The starting design is a helical minibinder of 70 residues, modelled against a bifunctional nuclease family protein from Armatimonadota. The target sequence may represent just one domain of that protein.

Target: MDRERDEFEPDDEREEEGSQLPEDLETPPPFFPTDIGREGFAGTPVAVRVEGVYSTEEAGTIHRFVQLEDDSGRVLPISIGPYEAMAIHIALENSSVSRPLTHDLMKTLLDRVDVELDRVVIDDLWNSTYYAKLYIRKGAEEIEVDCRPSDAIALALRTGSGIFVLDSILESYNEGE

Starting design: SKDLREAIAIAREIAKAGKSTEEQMQQLKDYMKKFKPDSPQYKFLRMLLLLLQNGDFDFKYLLLNVRPYQ

Folding the sequences together gives this model.
């Protein structure tokens, strides 16, 4: 029997990282957001730093998250995939790799076309998923690009660009104790 | 690493001894004072403290299930 073919179903590729098959995903860690709780998010972007990258295990399933932190000690854990966790970890440790990662290529492309990543902003939470935007400057123009927070963070760490979270998102997570 | 294993051992002792979340948070703060802010021990204990402060989470659960990425 061809077990490799049975374990790899092309029609299920809508799953992202981990290829979790339908709804047998483990319950996410309790500190991950499970409610949206608000009518949308607005407010001032607040600068954050990457405090660290972590893994959790829940009934045999490994979850990974990046922890963001602002100057007042507010935190935001963001669920990320295994490749993005590696990319962020490598950037934080200043590790050398023999081949460029995807986010290294993204940085190179920005450099070669003379645009600047001005900042990344995590600006929405919907259905337990965070969303981000890249703000790219080309001359006097600013271009917004929708992006997963994990990729935005991995790229920003490589470019040295600021990472921001809307104040209302930070309030929602940190006041929900 | 050796420093991370020390931090995990400290947190395990806190989880075993502490009864309330408030007591566990205080024990974390007390142990953090013994380490420099940029040390792996301080950072790991601080991560646990921050998660406990921001929700009604079971410390033993956090300790058993959360690790720095390697």
């Amino acid at each position: 029997m061809d077990r490799e073919r049975d374990e790899f179903e092309p029609d299920d590729e809508r799953e992202e990282e981990g290829s979790q098959l339908p709804e047998d995903l483990e319950t996410p860690p309790p500190f991950f957001p499970t409610d949206i709780g608000r009518e949308g998010f607005a407010g001032t972007p607040v600068a954050v730093r990457v405090e660290g990258v972590y893994s959790t295990e829940e009934a045999g399933t490994i979850h990974r998250f990046v922890q963001l932190e602002d100057d007042s000690g507010r935190v935001l854990p963001i669920s990320i995939g295994p490749y993005e966790a590696m990319a962020i970890h490598i950037a934080l440790e200043n590790s050398s790799v023999s081949r460029p990662l995807t986010h290294d290529l993204m940085k190179t492309l920005l450099d070669r076309v003379d645009v600047e990543l001005d900042r990344v902003v995590i600006d929405d939470l919907w259905n337990s998923t965070y969303y981000a935007k890249l703000y790219i400057r080309k001359g006097a123009e600013e271009i917004e690009v929708d992006c997963r927070p994990s990729d935005a963070i991995a790229l920003a760490l490589r470019t040295g660009s600021g990472i921001f979270v809307l104040d209302s998102i930070l309030e929602s997570y940190n006041e929900g104790e | 690493s050796k420093d991370l294993r020390e931090a995990i051992a400290i947190a395990r002792e806190i989880a075993k001894a502490g009864k309330s979340t408030e007591e566990q948070m205080q024990q974390l703060k007390d142990y953090m004072k013994k380490f420099k802010p940029d040390s792996p021990q301080y950072k790991f204990l601080r991560m646990l403290l921050l998660l406990l402060q921001n929700g009604d989470f079971d410390f033993k659960y956090l300790l058993l299930n959360v690790r720095p990425y390697q």

The binder makes contact through its third and fourth helices, the loop between them and its tail. In helix 3, R46 forms a salt bridge with target E69, while M47 and L50 rest against target Y54 and V75. Binder L51, F57, L62 and V66 gather around target F31. In the tail, R67 and Y69 make backbone hydrogen bonds with the target strand at S55 and V53, and the Y69 ring reaches target A85, M86 and H89 on a nearby helix.

All structures and effects described here come from computational prediction, not from measurement. Each mutant is built on and compared with the reference, the best design up to that point.

## Mutant 1: F57D and V66Y

This pair of binder replacements is computed to be unfavorable. In the reference, F57 lies against target P30 and F31, and V66 against target F31, Y54 and F65. The mutant cannot be placed reliably, so its contacts are unknown. A charge beside nonpolar rings, or a bulky tyrosine in a valine's space, could be responsible.

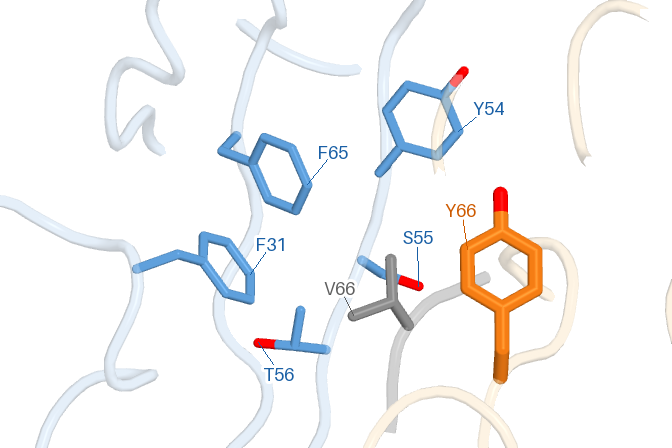
V66Y is overlaid on the earlier pose near target F31, Y54 and F65, with the old side chain gray, the new one orange and target residues blue. Throughout, dashed lines are the polar contacts of just the one model drawn; the text goes by what most predictions agree on, which may be fewer bonds.

## Mutant 2: L62F, N65Q and Y69F

With these replacements the modelled interaction gets weaker. Binder L62 originally touches target F31, N65 bonds backbone to backbone with target E57, and Y69 sits between the target's strand and helix. The changes look conservative, adding a ring, adding a methylene and removing a hydroxyl, yet no dependable pose emerges to show which matters.

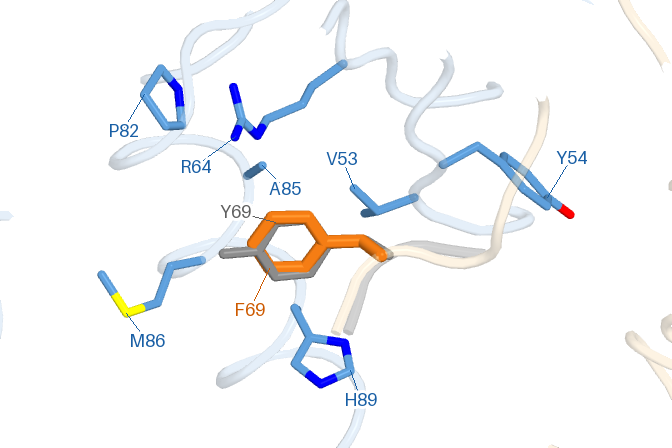
Y69F is shown with target V53, Y54, A85, M86 and H89.

## Mutant 3: F57I

F57I comes out far ahead in the prediction and becomes the reference. The loop phenylalanine lay against target P30 and F31, whereas isoleucine only grazes target E58, which hardly explains the gain.

The whole binder shifts, however. K43 takes over the salt bridge to target E69 from R46, which now bonds to the backbone of target G73. Binder F44 meets target Y54, while L50 and L51 leave target V75 and F31. Removing the ring may allow a better seating for helix 3.

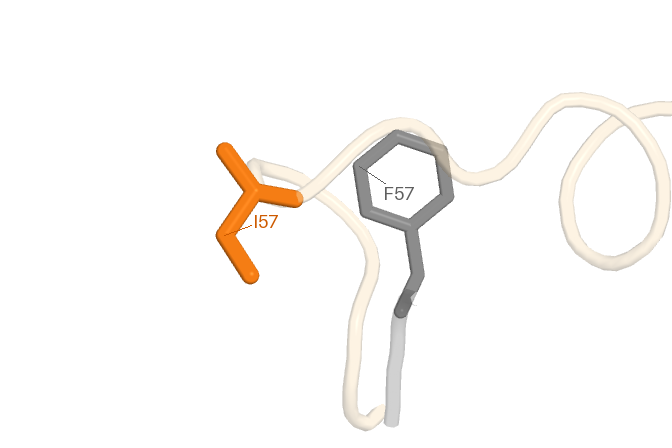
F57I is shown with the old binder laid onto the new pose, with no target residue near enough to be drawn.

## Mutant 4: Q70M

The modelled interaction gets much weaker with Q70M. The binder's terminal glutamine just brushes target H89, and methionine packs against it. The contacts do not account for the loss, but they show that added packing need not improve a prediction.

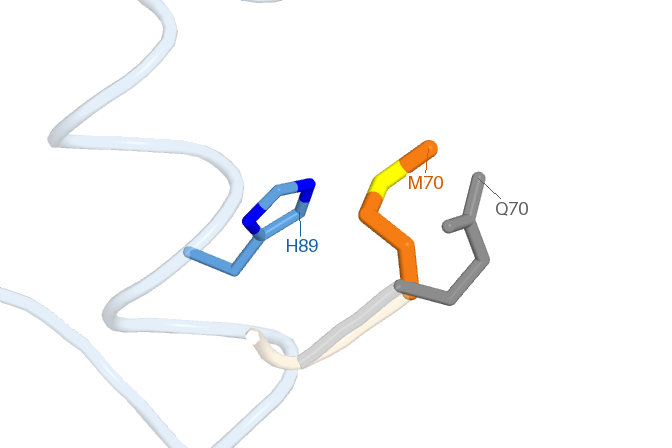
Q70M is shown beside target H89.

## Mutant 5: K29R and Q53R

Together, these replacements are computed to be favorable, and both are carried forward. In helix 2, K29 has no steady partner, but R29 forms a salt bridge with E177, the target's last residue. In helix 3, R53 keeps the glutamine's hydrogen bond to the backbone of target E175, adds one to that of Y173, and also pairs with E177. Binder L49 settles against E177 as well.

Arginine combines reach, positive charge and several hydrogen bond donors, which plausibly suits this acidic tail. The credit cannot be divided between the two positions.

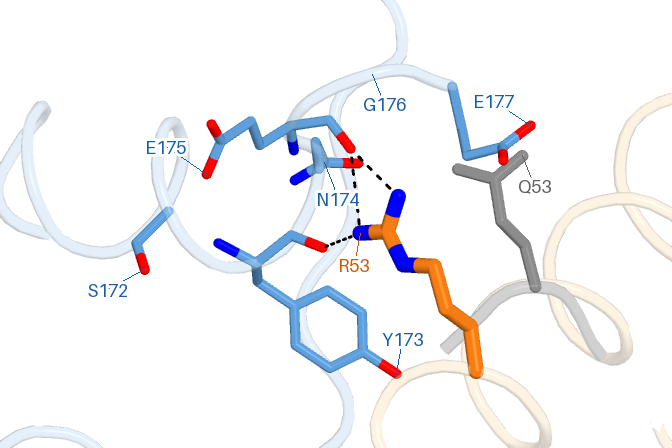
Q53R is shown with target Y173, E175 and E177.

## Mutant 6: R53E

R53E falls far behind in the prediction. The arginine's hydrogen bonds and salt bridge give way to a glancing contact with target G176, and binder R29 and L49 lose target E177 too. Glutamate cannot donate hydrogen bonds to backbone carbonyls as glutamine and arginine can, and it probably repels the acidic tail.

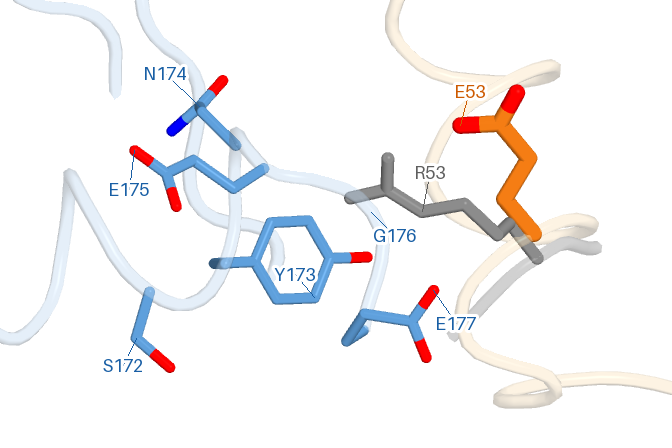
R53E is shown against the target segment from S172 to E177.

## Mutant 7: R46E and D56E

The computed effect of this pair is strongly unfavorable. Binder R46 in the reference hydrogen bonds to target N174 and the backbones of G73 and E177, while loop residue D56 lightly touches target Y173. The mutant has no trustworthy pose. Reversing the charge at position 46 is a likely cause, though D56E may contribute.

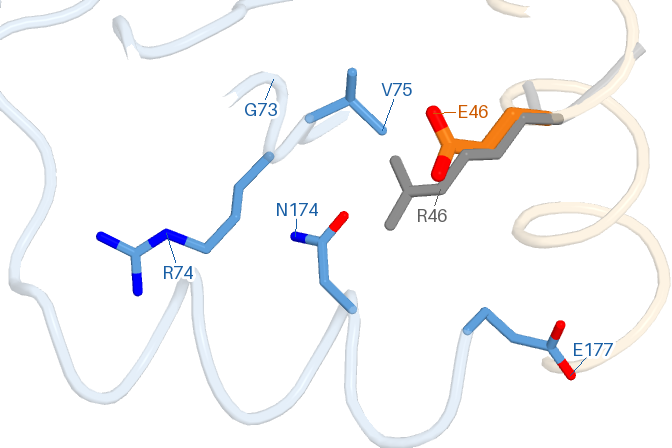
R46E is overlaid on the earlier pose near target G73, N174 and E177.

## Mutant 8: F59S, L62A and N65F

The modelled interaction gets stronger, and all three replacements enter the reference. Loop residue 59 gives up its packing on target T56. In helix 4, leucine 62 only skimmed T56, but alanine makes a backbone hydrogen bond to it and touches target E58. Binder position 65 trades a hydrogen bond to the backbone of target E57 for ring packing on T56 and E57.

Redistributing bulk may let helix 4 fit this strand better, although no replacement is tested alone.

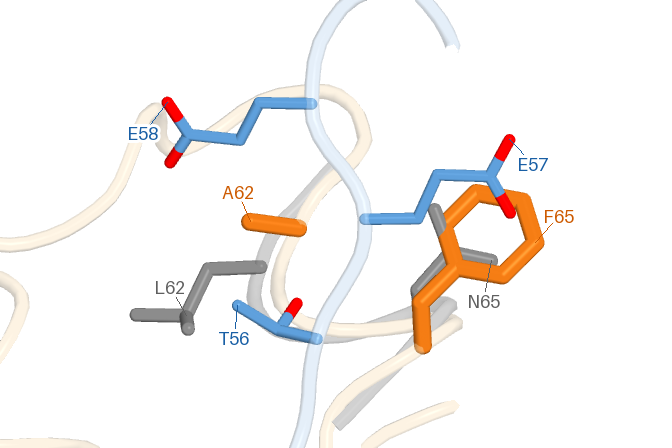
N65F and L62A are shown with target T56, E57 and E58.

## Mutant 9: D56L

D56L comes out ahead in the prediction and is kept. The aspartate, which by now hydrogen bonds to target Y173, yields to a leucine that packs on target F65 and P77. Nearby, binder L50 gains a backbone hydrogen bond to Y173, I57 reaches target H63, and S59 bonds to target E58. Covering the nonpolar patch appears to be worth more than the aspartate's polar contact.

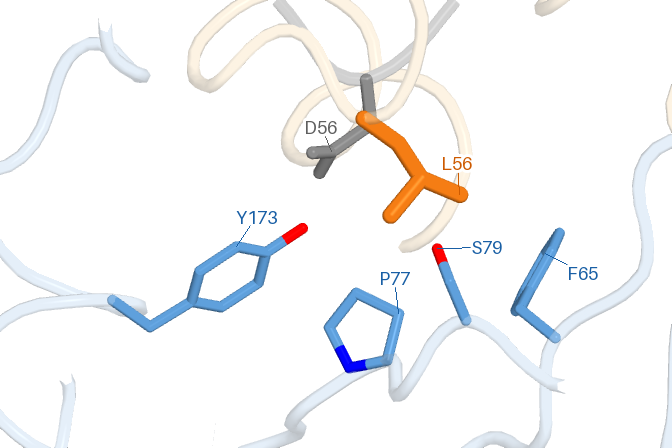
D56L is shown among target F65, P77, S79 and Y173.

## Mutant 10: R67Y

This tail replacement is computed to be unfavorable. Tyrosine preserves the backbone pairing with target S55 and adds packing on it. Elsewhere, binder L56 leaves target F65 and P77, N54 loses its bond to target Y173, and binder D58 approaches the like charge of target E58. These distant changes may outweigh the local addition.

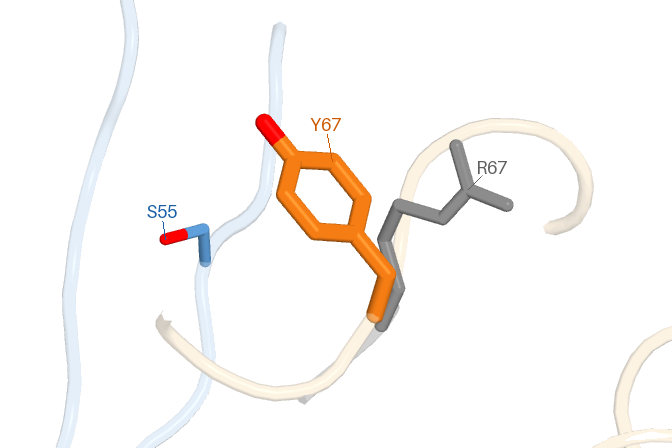
R67Y is shown next to target S55.

## Mutant 11: L51I, N54L and F65L

These binder replacements leave the modelled interaction much weaker. I51 still packs on target F65 and P77, and binder position 65 remains in only faint contact with target S55 and T56. L54 keeps the packing on target Y173 but cannot make the asparagine's hydrogen bond to its backbone. Binder L50 also loses its bond to Y173, and M47 leaves target F65. A loosened hold on the target's last helix is a plausible explanation, without isolating any one replacement.

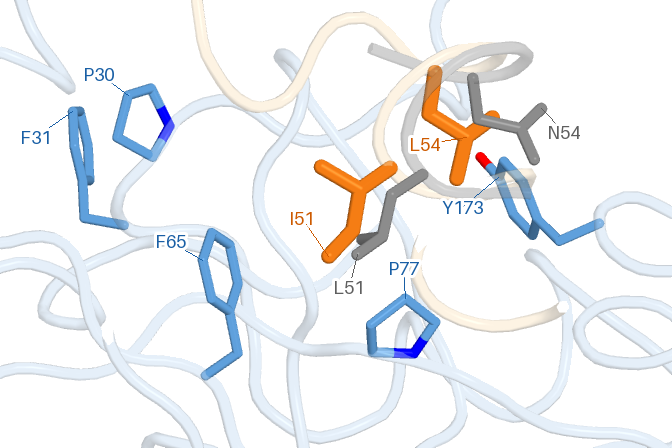
L51I and N54L are shown with target F65, P77 and Y173.

## Mutant 12: R46Q and Q70H

The prediction puts this mutant behind the reference. Binder Q46 retains the hydrogen bond to the backbone of target G73 but loses those to N174 and E177, perhaps because it is shorter and uncharged. H70 packs on target H89, as methionine did, and binder L56 again slips off target F65 and P77. Either replacement could contribute.

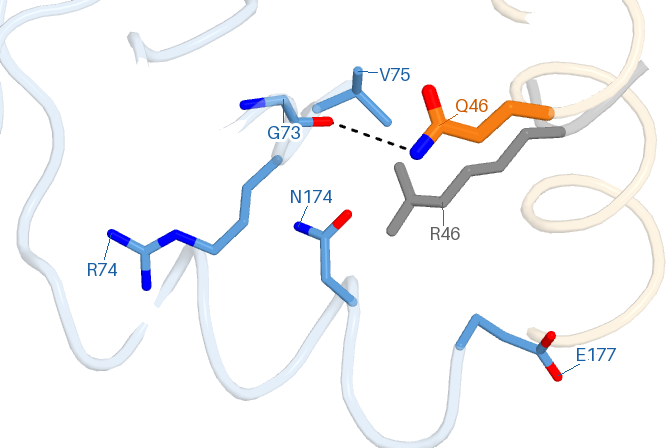
R46Q is shown with target G73, N174 and E177.

## Mutant 13: L50M and Y69G

This combination is computed to be highly unfavorable. In the reference, binder L50 lies against target Y173 and E177, and Y69 nestles among target V53, Y54, R64, A85, M86 and H89. The mutant's position is too uncertain to interpret. Glycine would vacate that site and make the tail more flexible, a likely cost, though L50M cannot be cleared.

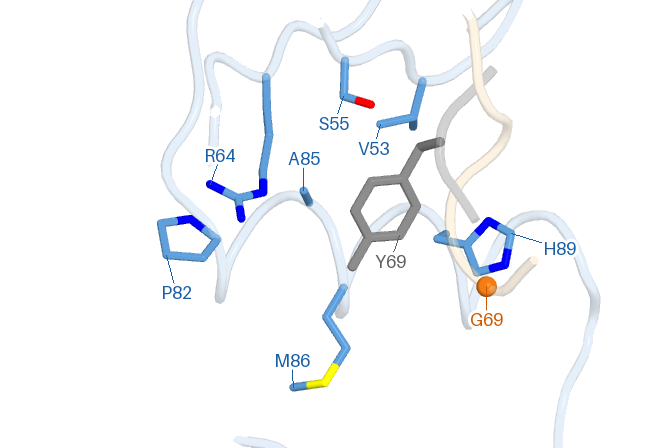
Y69G is overlaid on the earlier pose among target V53, R64, A85, M86 and H89.

## Mutant 14: L50H and P68E

Here the mutant comes out well behind in the prediction. Binder H50 still touches target Y173 but lacks the leucine's backbone hydrogen bond and its packing on E177. Binder R53 and N54 lose hydrogen bonds to target E175 and Y173, respectively. In the tail, E68 packs on target Y54, which proline only grazed. A polar ring may fit poorly at position 50, and losing proline may slacken the tail.

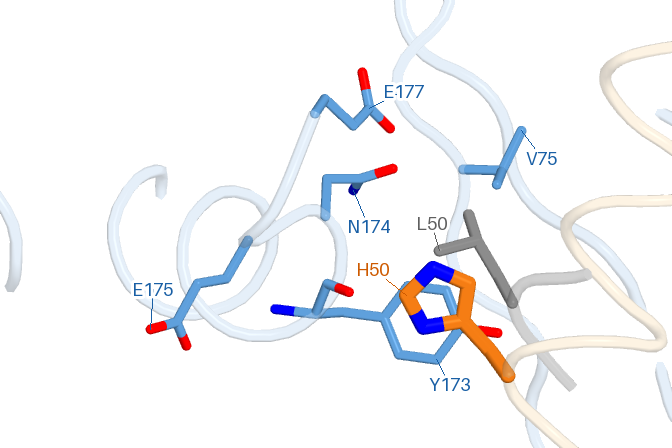
L50H is shown with target Y173, N174 and E177.

## Mutant 15: L56K, D58N and A62R

The modelled interaction weakens with this set. Binder N58 gains a hydrogen bond to target E58, and R62 forms a salt bridge with it in place of the alanine's backbone bond to target T56. K56, however, abandons target F65 and P77 and scarcely reaches Y173, while binder I57 and S59 lose target H63 and E58. The new polar contacts apparently fail to offset these losses.

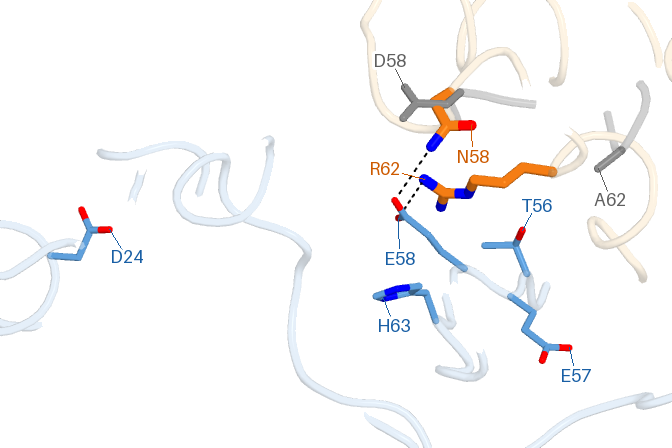
A62R and D58N are shown near target T56, E57 and E58.

## What the predictions favor

The best design is mutant 9, which carries K29R, Q53R, D56L, F57I, F59S, L62A and N65F. It comes out far ahead of the starting design in the prediction, with a confidently modelled interface.

Final design: SKDLREAIAIAREIAKAGKSTEEQMQQLRDYMKKFKPDSPQYKFLRMLLLLLRNGLIDSKYALLFVRPYQ

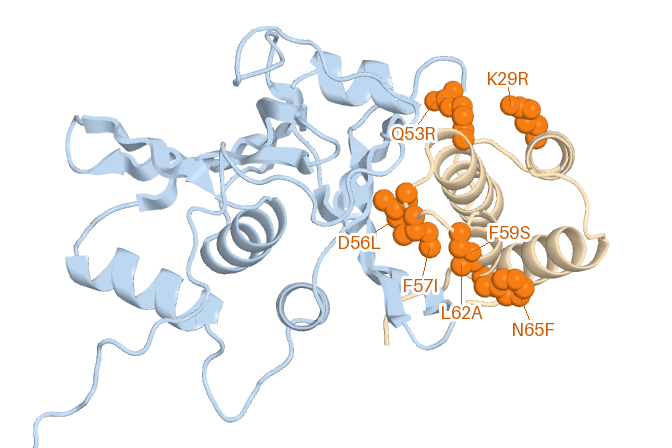
The final complex is shown with the target pale blue, the binder pale orange and the side chains that differ from the start as orange spheres.

Around the target's C-terminal Y173 to E177, the predictions favor positive charge and hydrogen bond donors: arginine at binder positions 29, 46 and 53, and asparagine at 54, with L50 packed alongside. Binder K43 pairs with target E69. The patch formed by target Y54, F65 and P77 suits nonpolar side chains, supplied by binder F44, M47, L51, L56 and V66. At position 57, isoleucine is much preferred to phenylalanine, apparently through a change of pose.

Along the target strand from V53 to E58, the favored arrangement combines small residues at binder 59 and 62 with phenylalanine at 65, backbone pairing through R67 and Y69, and a tyrosine ring reaching the neighboring helix. The evidence is firmest at positions 53, 56, 57, 67 and 70, which are each changed alone.

The predictions argue against acidic side chains facing the target's tail, charge at binder position 56, and trading R67 or Q70 for extra local packing. A new contact is best judged alongside whatever the rest of the interface gives up.